Notes on a designed binder for aconitate hydratase

The target is aconitate hydratase from Kurthia zopfii, and the binder is a single small protein of 75 residues. The structures and the effects on binding described here are all computed; none has been measured.

Target sequence: MIKPNLQSAVHNLIIYDLAIRTLNYNLPKIEELKTGSIYKAYTELLLIELRKDYKPLKQQLMLERISIVKWQQVDQFFSDVIVSTSGNDQSLRYAKKVLQYEVDSLVNYSPLS
Starting binder sequence: MSEEEEAKRLLKAAEKILKKYGLEYDEVQNLVLGENGDIYVFFKSGKSMEFSPDSDELNKEIAEELIKLLKEFAQ

The predicted pose of the binder on its target:
């Protein structure tokens, strides 16, 4: 069980972690596109902005002995995040469609359209 | 129906469940299943609620409805 005052911080850490992982995974694919240099530069700017929020949040939670251990695929609908706590690991099950919706809200390419 | 529209429908359905029990905080941002049937509701305001089926009968009813909602959307 995650302490009530840290639940939202843990959720935010998870969403930022996923957003950063997604952009890093996509970056080499963007470089292959005909217009890839513009999208690459913008993706790198997005990563810089995401890391500015992610780094202090991760550091705050690490002081509370909370960190992301790993992501696990469950099935086509759910992914699990294993979170380390000082007592024991906790499993949080996320609906992939809602995760994608939250990540898309953070990672907005609309200015390039 | 797009995946974005499906996600919004899930989140709006969660809001209706909360309203049914007199628990309206703000727009639901996510619905996350924890261990042992616990469920977390995250709001766009940055606040959260937790419903544990081991806490009391009201918490159990709310947790079961929210988990049922998640399972229905997984089908």
């Amino acid at each position: 069980m995650i302490k009530p005052n840290l639940q939202s911080a843990v959720h935010n850490l998870i969403i930022y972690d996923l957003a950063i992982r997604t952009l890093n995974y996509n970056l080499p694919k963007i470089e292959e596109l005909k217009t890839g240099s513009i999208y690459k530069a913008y993706t790198e700017l997005l990563l810089i902005e995401l890391r500015k929020d992610y780094k202090p949040l991760k550091q705050q939670l690490m002081l509370e002995r909370i960190s992301i251990v790993k992501w696990q695929q469950v099935d086509q609908f759910f992914s699990d995040v294993i979170v380390s706590t000082s007592g024991n690991d906790q499993s949080l099950r996320y609906a992939k469609k809602v995760l994608q919706y939250e990540v898309d809200s953070l990672v907005n390419y609309s200015p390039l359209s | 129906m797009s995946e974005e529209e499906e996600a919004k429908r899930l989140l709006k359905a969660a809001e209706k469940i909360l309203k049914k029990y007199g628990l309206e905080y703000d727009e639901v941002q996510n619905l996350v299943l924890g261990e042992n049937g616990d469920i977390y509701v995250f709001f766009k305001s940055g606040k959260s609620m937790e419903f544990s089926p081991d806490s009391d009968e009201l918490n159990k009813e709310i947790a079961e409805e929210l988990i049922k909602l998640l399972k229905e959307f997984a089908q």

The first mutant carries two changes in the binder, glutamate 35 to leucine and lysine 47 to glycine. It is expected to be a much weaker binder than the starting design, which remains the working design. Binder Glu35 sits on the first strand, where its side chain hydrogen-bonds to the backbone of target Ser91 and also lies against target Gln90. Leucine keeps contact with Ser91, now with a hydrogen bond between the two backbones, but it no longer reaches Gln90. Binder Lys47, on the third strand, only grazes target Ser8, and glycine does the same. A likely reason for the drop is that leucine has no polar group to replace the glutamate's side-chain hydrogen bond, though the two changes were made together and neither can be blamed alone.

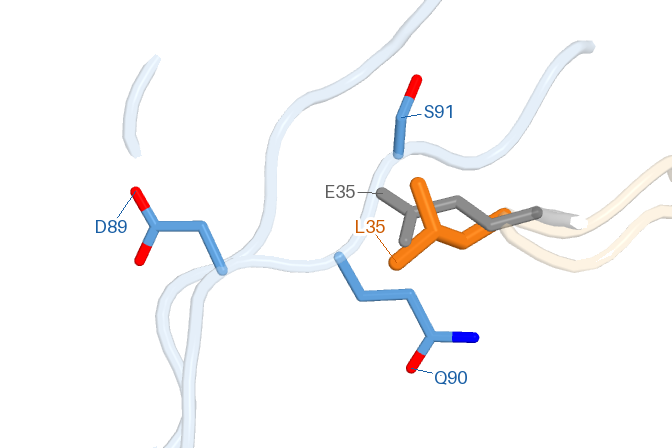
Binder glutamate 35 to leucine, with target Asp89, Gln90 and Ser91; the old side chain is gray, the new one orange and the target's residues blue. Dashes in these pictures mark polar contacts in a single prediction; some don't hold up in repeat predictions, and the text doesn't count them.

The next mutant has one change, leucine 10 to arginine, on the binder's first helix. By the score it is far inferior to the working design, which is kept. Leu10 is at the margin of the interface, making only slight contact with target Val98. The model cannot place the arginine with any confidence, so there is no new contact to interpret. The probable problem is charge: arginine brings a positive group to a spot where an oily side chain had an oily neighbor.

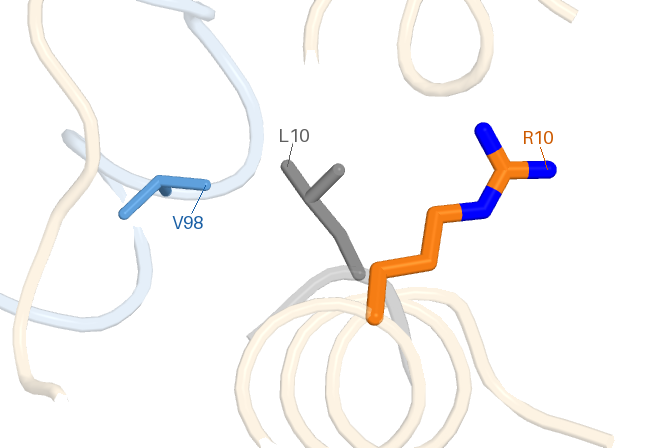
Binder leucine 10 to arginine, with target Val98.

Two changes come together in the following mutant: alanine 7 to aspartate on the first helix, and alanine 74 to leucine near the end of the second. This mutant is also expected to be a much weaker binder, and the working design does not change. In the working design, binder Ala7 rests against target Val98 and Tyr101, while binder Ala74 rests against target Phe77 and Phe78. Neither replacement is placed reliably by the model. Aspartate puts a negative charge where a small nonpolar side chain met Val98 and an aromatic ring, which may well be costly. How much the leucine contributes cannot be told from this pair.

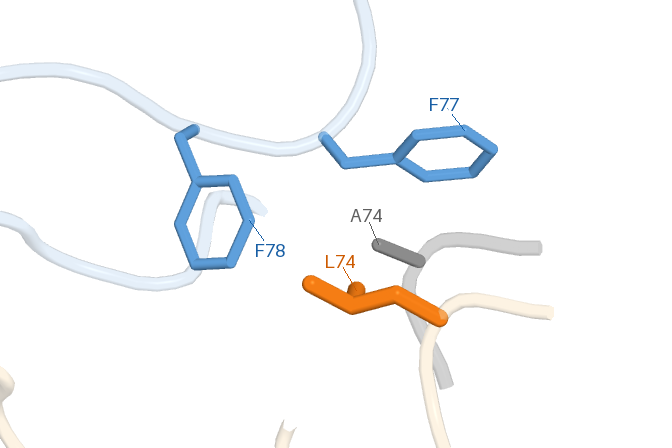
Binder alanine 74 to leucine, with target Phe77 and Phe78.

Next, two neighbors on the first strand are altered, leucine 33 to valine and glutamate 35 to glutamine. The mutant is far inferior by the score, so the working design stands. Binder residue 33 keeps its backbone-to-backbone hydrogen bond with target Arg93, but the shorter valine loses the side-chain contact that leucine made there. Glutamine 35 still touches target Gln90 and Ser91, yet the hydrogen bond to Ser91 now runs between backbones and no longer involves the side chain. The loss of that side-chain bond may matter, as it may have with leucine at the same position, but the two changes are not separated here.

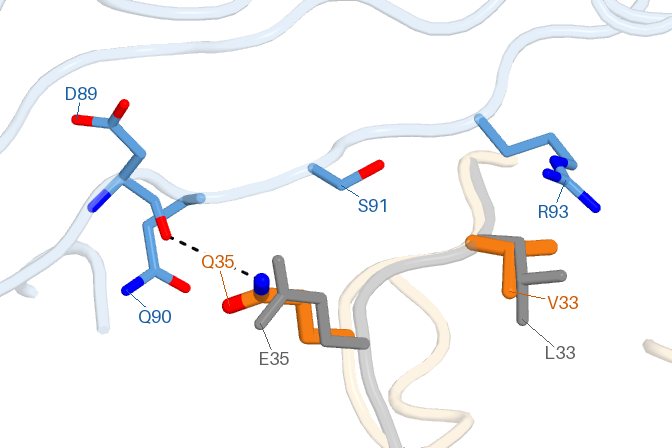
Binder leucine 33 to valine and glutamate 35 to glutamine, with target Asp89, Gln90, Ser91 and Arg93.

A single change follows, glutamate 4 to aspartate on the first helix. The score puts this mutant level with the working design, and the change is not carried forward. Binder Glu4 lies against target Tyr101, and so does the aspartate. The two side chains bear the same negative charge and differ by one carbon in length, which fits the lack of any real effect.

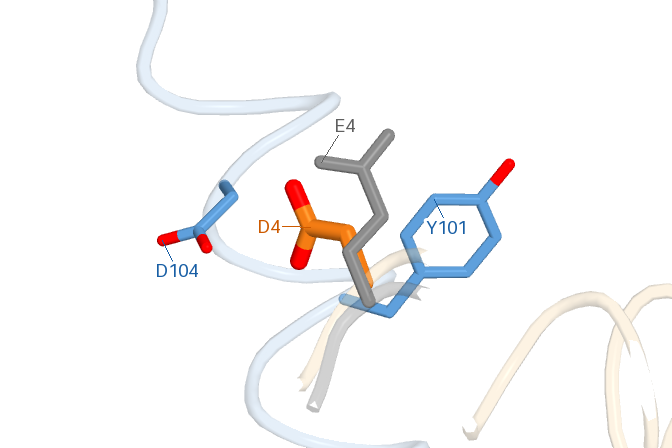
Binder glutamate 4 to aspartate, with target Tyr101 and Asp104.

Another pair changes glutamate 35 to tryptophan and glutamate 50 to isoleucine. The result is expected to be a much weaker binder, and the working design is retained. Tryptophan 35 has plenty of contact: it touches target Gln90 and Ser91, hydrogen-bonds to Gln90, and its backbone bonds with that of Ser91. What it lacks is the glutamate's side-chain hydrogen bond to the Ser91 backbone. On the third strand, binder Glu50 hydrogen-bonds to target Gln7, whereas isoleucine can only lie against it. Binder Leu33 also loses its side-chain contact with target Arg93. One reading is that polar partners on the target are left less well satisfied when nonpolar bulk replaces acids.

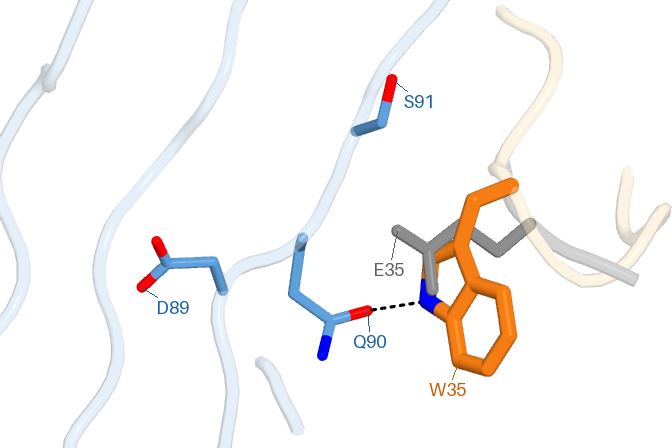
Binder glutamate 35 to tryptophan, with target Asp89, Gln90 and Ser91.

Now phenylalanine 42 to methionine, on the second strand, is combined with glutamate 50 to asparagine. By the score this mutant is far inferior, and the working design carries on unchanged. Binder Phe42 covers target Gln7, Ser8 and His11; methionine still meets Gln7 and His11 but not Ser8. Asparagine 50 makes no lasting contact with the target, so the hydrogen bond to Gln7 is gone. Nearby, binder Tyr40 loses its contact with target Leu92. Methionine lacks the flat aromatic ring of phenylalanine, which may explain part of the loss, but the change at position 50 could share in it.

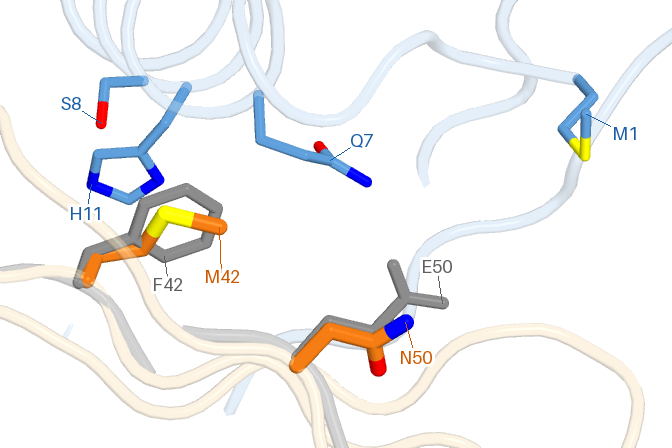
Binder phenylalanine 42 to methionine and glutamate 50 to asparagine, with target Met1, Gln7, Ser8 and His11.

The same two positions are changed again, this time phenylalanine 42 to leucine and glutamate 50 to serine. The mutant is expected to be a weaker binder, clearly so, though the drop is not as large as the one just before. The working design is kept. Leucine 42 touches only target His11, and serine 50 has no stable contact with the target. Binder Tyr40 again comes away from target Leu92, and the backbone of binder Gly46 gives up its hydrogen bond to target Ser8. Leucine is smaller than phenylalanine, so a less well-covered surface around Gln7 and Ser8 is a reasonable explanation.

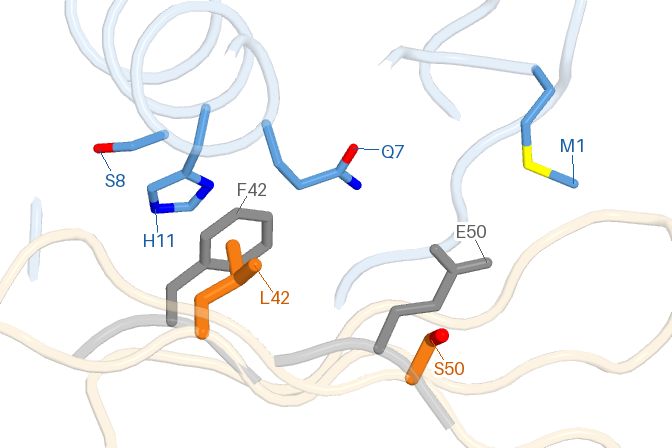
Binder phenylalanine 42 to leucine and glutamate 50 to serine, with target Met1, Gln7, Ser8 and His11.

In the next mutant, asparagine 30 to glutamine on the first strand joins phenylalanine 42 to methionine on the second. It is far inferior by the score and is set aside. Glutamine 30 keeps every contact that asparagine had, touching target His11, Tyr94, Val98 and Glu102 and hydrogen-bonding to Glu102. Methionine 42 is left with target His11 alone, and binder Tyr40 once more loses target Leu92. The visible losses therefore lie around position 42, which again has no aromatic ring, but the contacts cannot show that glutamine 30 is harmless.

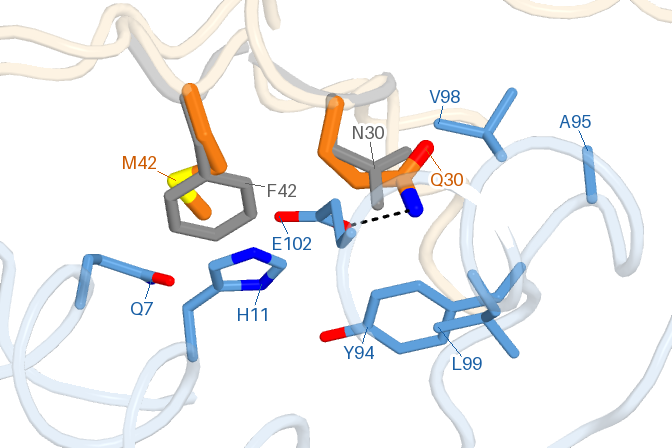
Binder asparagine 30 to glutamine and phenylalanine 42 to methionine, with target Gln7, His11, Tyr94, Ala95, Val98, Leu99 and Glu102.

The following mutant has glutamate 3 to leucine on the first helix and glutamine 29 to lysine on the first strand. It is expected to be a stronger binder than the starting design, and it becomes the working design, with both changes carried forward. Binder Glu3 lay against target Lys97 only; leucine meets Lys97, Gln100 and Tyr101. Binder Gln29 hydrogen-bonded to target Glu102 and touched it; lysine still touches Glu102 and now hydrogen-bonds to target Asn12. There is a price, since binder Lys8 and Leu11 both lose contact with target Tyr101. Having a positive lysine beside the negative Glu102 is plausibly helpful, but the gain belongs to the pair, and nothing here divides it.

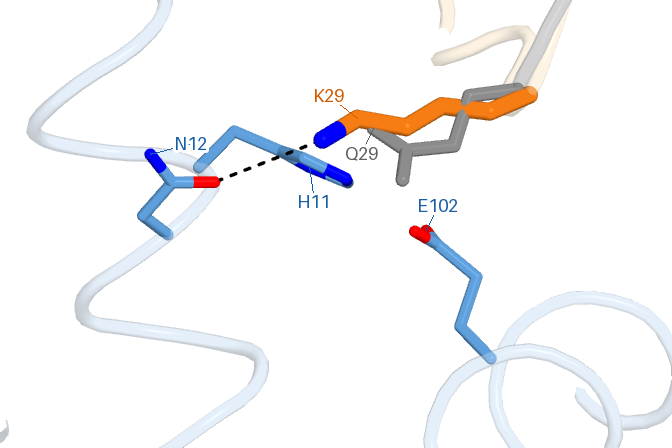
Binder glutamine 29 to lysine, with target His11, Asn12 and Glu102.

With that as the new reference, the next mutant changes glycine 34 to glutamate on the first strand. By the score it is far inferior, and the working design remains in place. Binder Gly34 passes close to target Ser91 and Leu92 with only slight contact. The model gives no trustworthy position for the glutamate. Glycine has no side chain at all, so the likely difficulty is fitting a long, charged one into a place that had none.

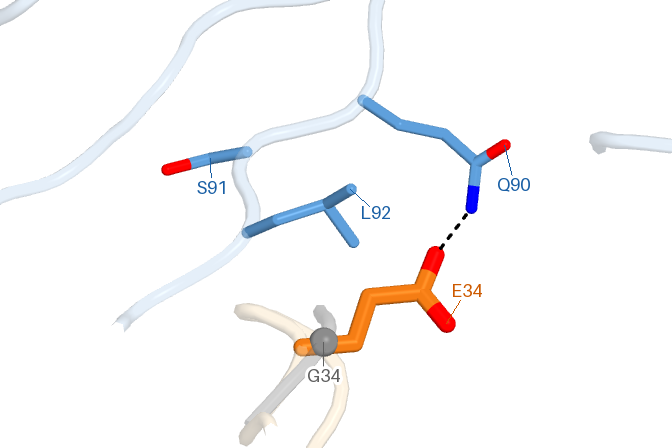
Binder glycine 34 to glutamate, with target Ser91, Leu92 and Gln90.

On the second helix, leucine 70 is changed to valine. This mutant is expected to be a much weaker binder, and the change is dropped. Leu70 itself has little to do with the target, coming only lightly near Phe78 and Ala95, and valine in fact rests more firmly on Phe78. Contacts shift elsewhere. Binder Phe73 gains a backbone hydrogen bond to target Lys97 and contact with Val98, and binder Gln75 reaches target Phe77. Against this, binder Glu6 no longer touches Lys97, Ala7 leaves Val98 and Asn30 leaves Tyr94. With gains and losses on both sides, the contacts do not settle why the prediction falls so far.

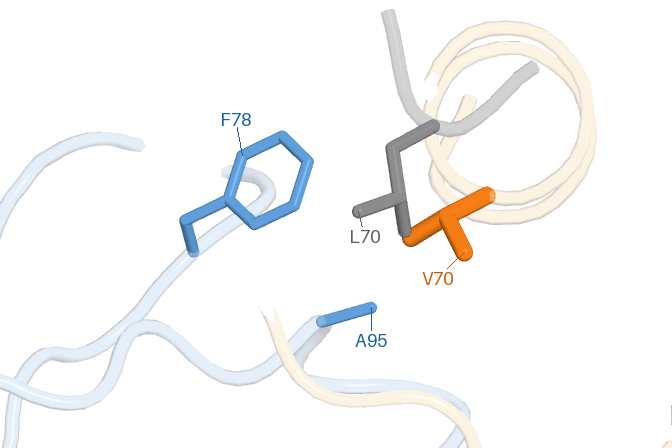
Binder leucine 70 to valine, with target Phe78 and Ala95.

Two changes are made next, phenylalanine 42 to tryptophan on the second strand and lysine 44 to aspartate in the loop after it. The mutant is far inferior by the score, and the working design is unaltered. Tryptophan 42 touches target Gln7 and His11 and adds Tyr94, but it loses Ser8. Binder Lys44 had only a light contact with target Tyr101, and aspartate has none that lasts. Binder Asn30 gains a hydrogen bond to target His11, and Phe73 gains its links to Lys97 and Val98, while Glu6, Ala7 and Asn30 lose the same contacts as in the leucine 70 mutant. Tryptophan is aromatic but larger than phenylalanine, so size may be the trouble at position 42; the loop change leaves this uncertain.

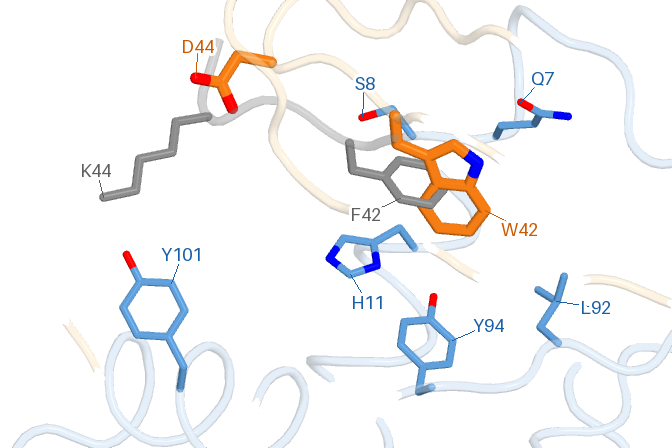
Binder phenylalanine 42 to tryptophan and lysine 44 to aspartate, with target Gln7, Ser8, His11, Leu92, Tyr94 and Tyr101.

The next mutant has valine 32 to alanine, on the first strand. It is expected to be a stronger binder than the working design and takes its place, so the change is carried forward. Binder Val32 touches target Leu92 and Tyr94, and the smaller alanine touches the same two. The contacts therefore do not explain the gain. Because this change was made alone, however, the improvement can be credited to it.

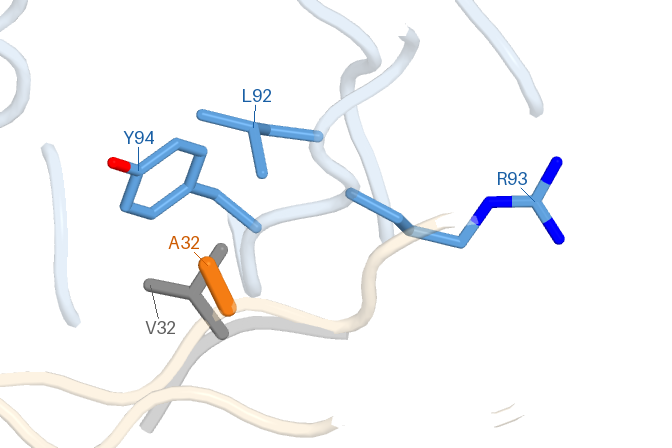
Binder valine 32 to alanine, with target Leu92, Arg93 and Tyr94.

Alanine 74 to arginine, close to the end of the second helix, is tried on this newer design. The score shows no real difference, and the working design keeps its alanine. Arginine forms a salt bridge with target Asp75, as opposite charges readily do, and still touches target Phe77, but contact with Phe78 is lost. Around it, binder Glu35 gains a backbone-to-backbone hydrogen bond with target Ser91 and the backbone of binder Gln75 bonds to target Lys97, while binder Phe73 loses its contact with Lys97. These exchanges may simply balance.

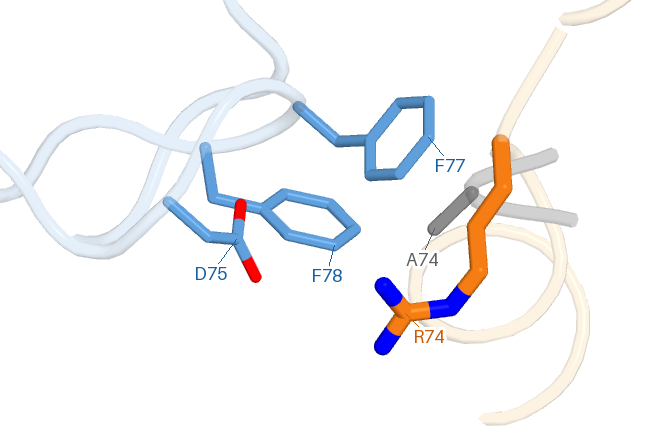
Binder alanine 74 to arginine, with target Asp75, Phe77 and Phe78.

One more pair on the first strand changes leucine 33 to isoleucine and glutamate 35 to serine. This mutant is neither superior nor inferior by the score to any meaningful degree, and the changes are not adopted. Isoleucine 33 keeps the backbone bond with target Arg93 but not the side-chain contact. Serine 35 still hydrogen-bonds through its side chain to the backbone of target Ser91, and the two backbones bond as well. A small polar side chain seems able to stand in for glutamate here, which fits the unchanged prediction.

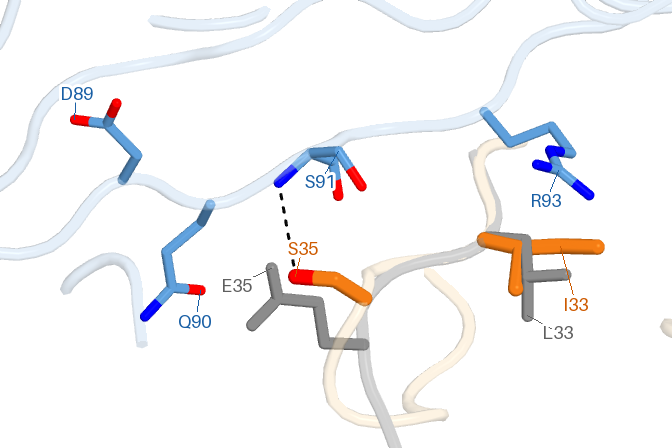
Binder leucine 33 to isoleucine and glutamate 35 to serine, with target Asp89, Gln90, Ser91 and Arg93.

The best design overall is therefore the starting one with glutamate 3 to leucine, glutamine 29 to lysine and valine 32 to alanine. It is expected to be a stronger binder than the start, and the model is confident of its interface.

Final binder sequence: MSLEEEAKRLLKAAEKILKKYGLEYDEVKNLALGENGDIYVFFKSGKSMEFSPDSDELNKEIAEELIKLLKEFAQ

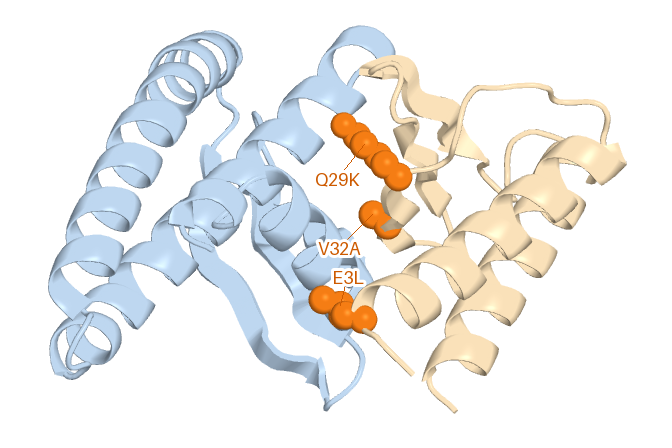
The whole final complex, with the target pale blue, the binder pale orange and the side chains that differ from the start shown as orange spheres.

What do the predictions favor in a binder for this target? On the first helix, they favor a nonpolar face toward target Val98 and Tyr101, with small Ala7 and oily Leu10 and Leu11. Charge put at position 10 goes badly, and charge at position 7 appears in a poor pair. Leucine at position 3 belongs to a favorable pair, and an acid at position 4, long or short, suits Tyr101.

On the first strand, lysine 29 comes from that same favorable pair, near target Asn12 and Glu102. Alanine is preferred to valine at 32, for reasons the contacts do not show, and glycine should stay at 34. Position 35 seems to want a side chain that hydrogen-bonds to the backbone of Ser91: glutamate and serine do so, while leucine, glutamine and tryptophan do not and appear only in much weaker mutants. Losing the side-chain contact between residue 33 and Arg93 need not be harmful, since isoleucine there came with no penalty.

On the second strand, phenylalanine 42 looks well matched to target Gln7, Ser8 and His11. Methionine, leucine and tryptophan all lose Ser8 and all do worse, though always alongside a second change. Glutamate 50, which hydrogen-bonds to Gln7, is best kept, with the same caution. On the second helix, leucine 70 should not be trimmed to valine, while position 74 tolerates either alanine or arginine beside Phe77. Above all, the predictions advise against placing charge where the binder meets the target with small or oily side chains, and against judging a change by its number of contacts alone.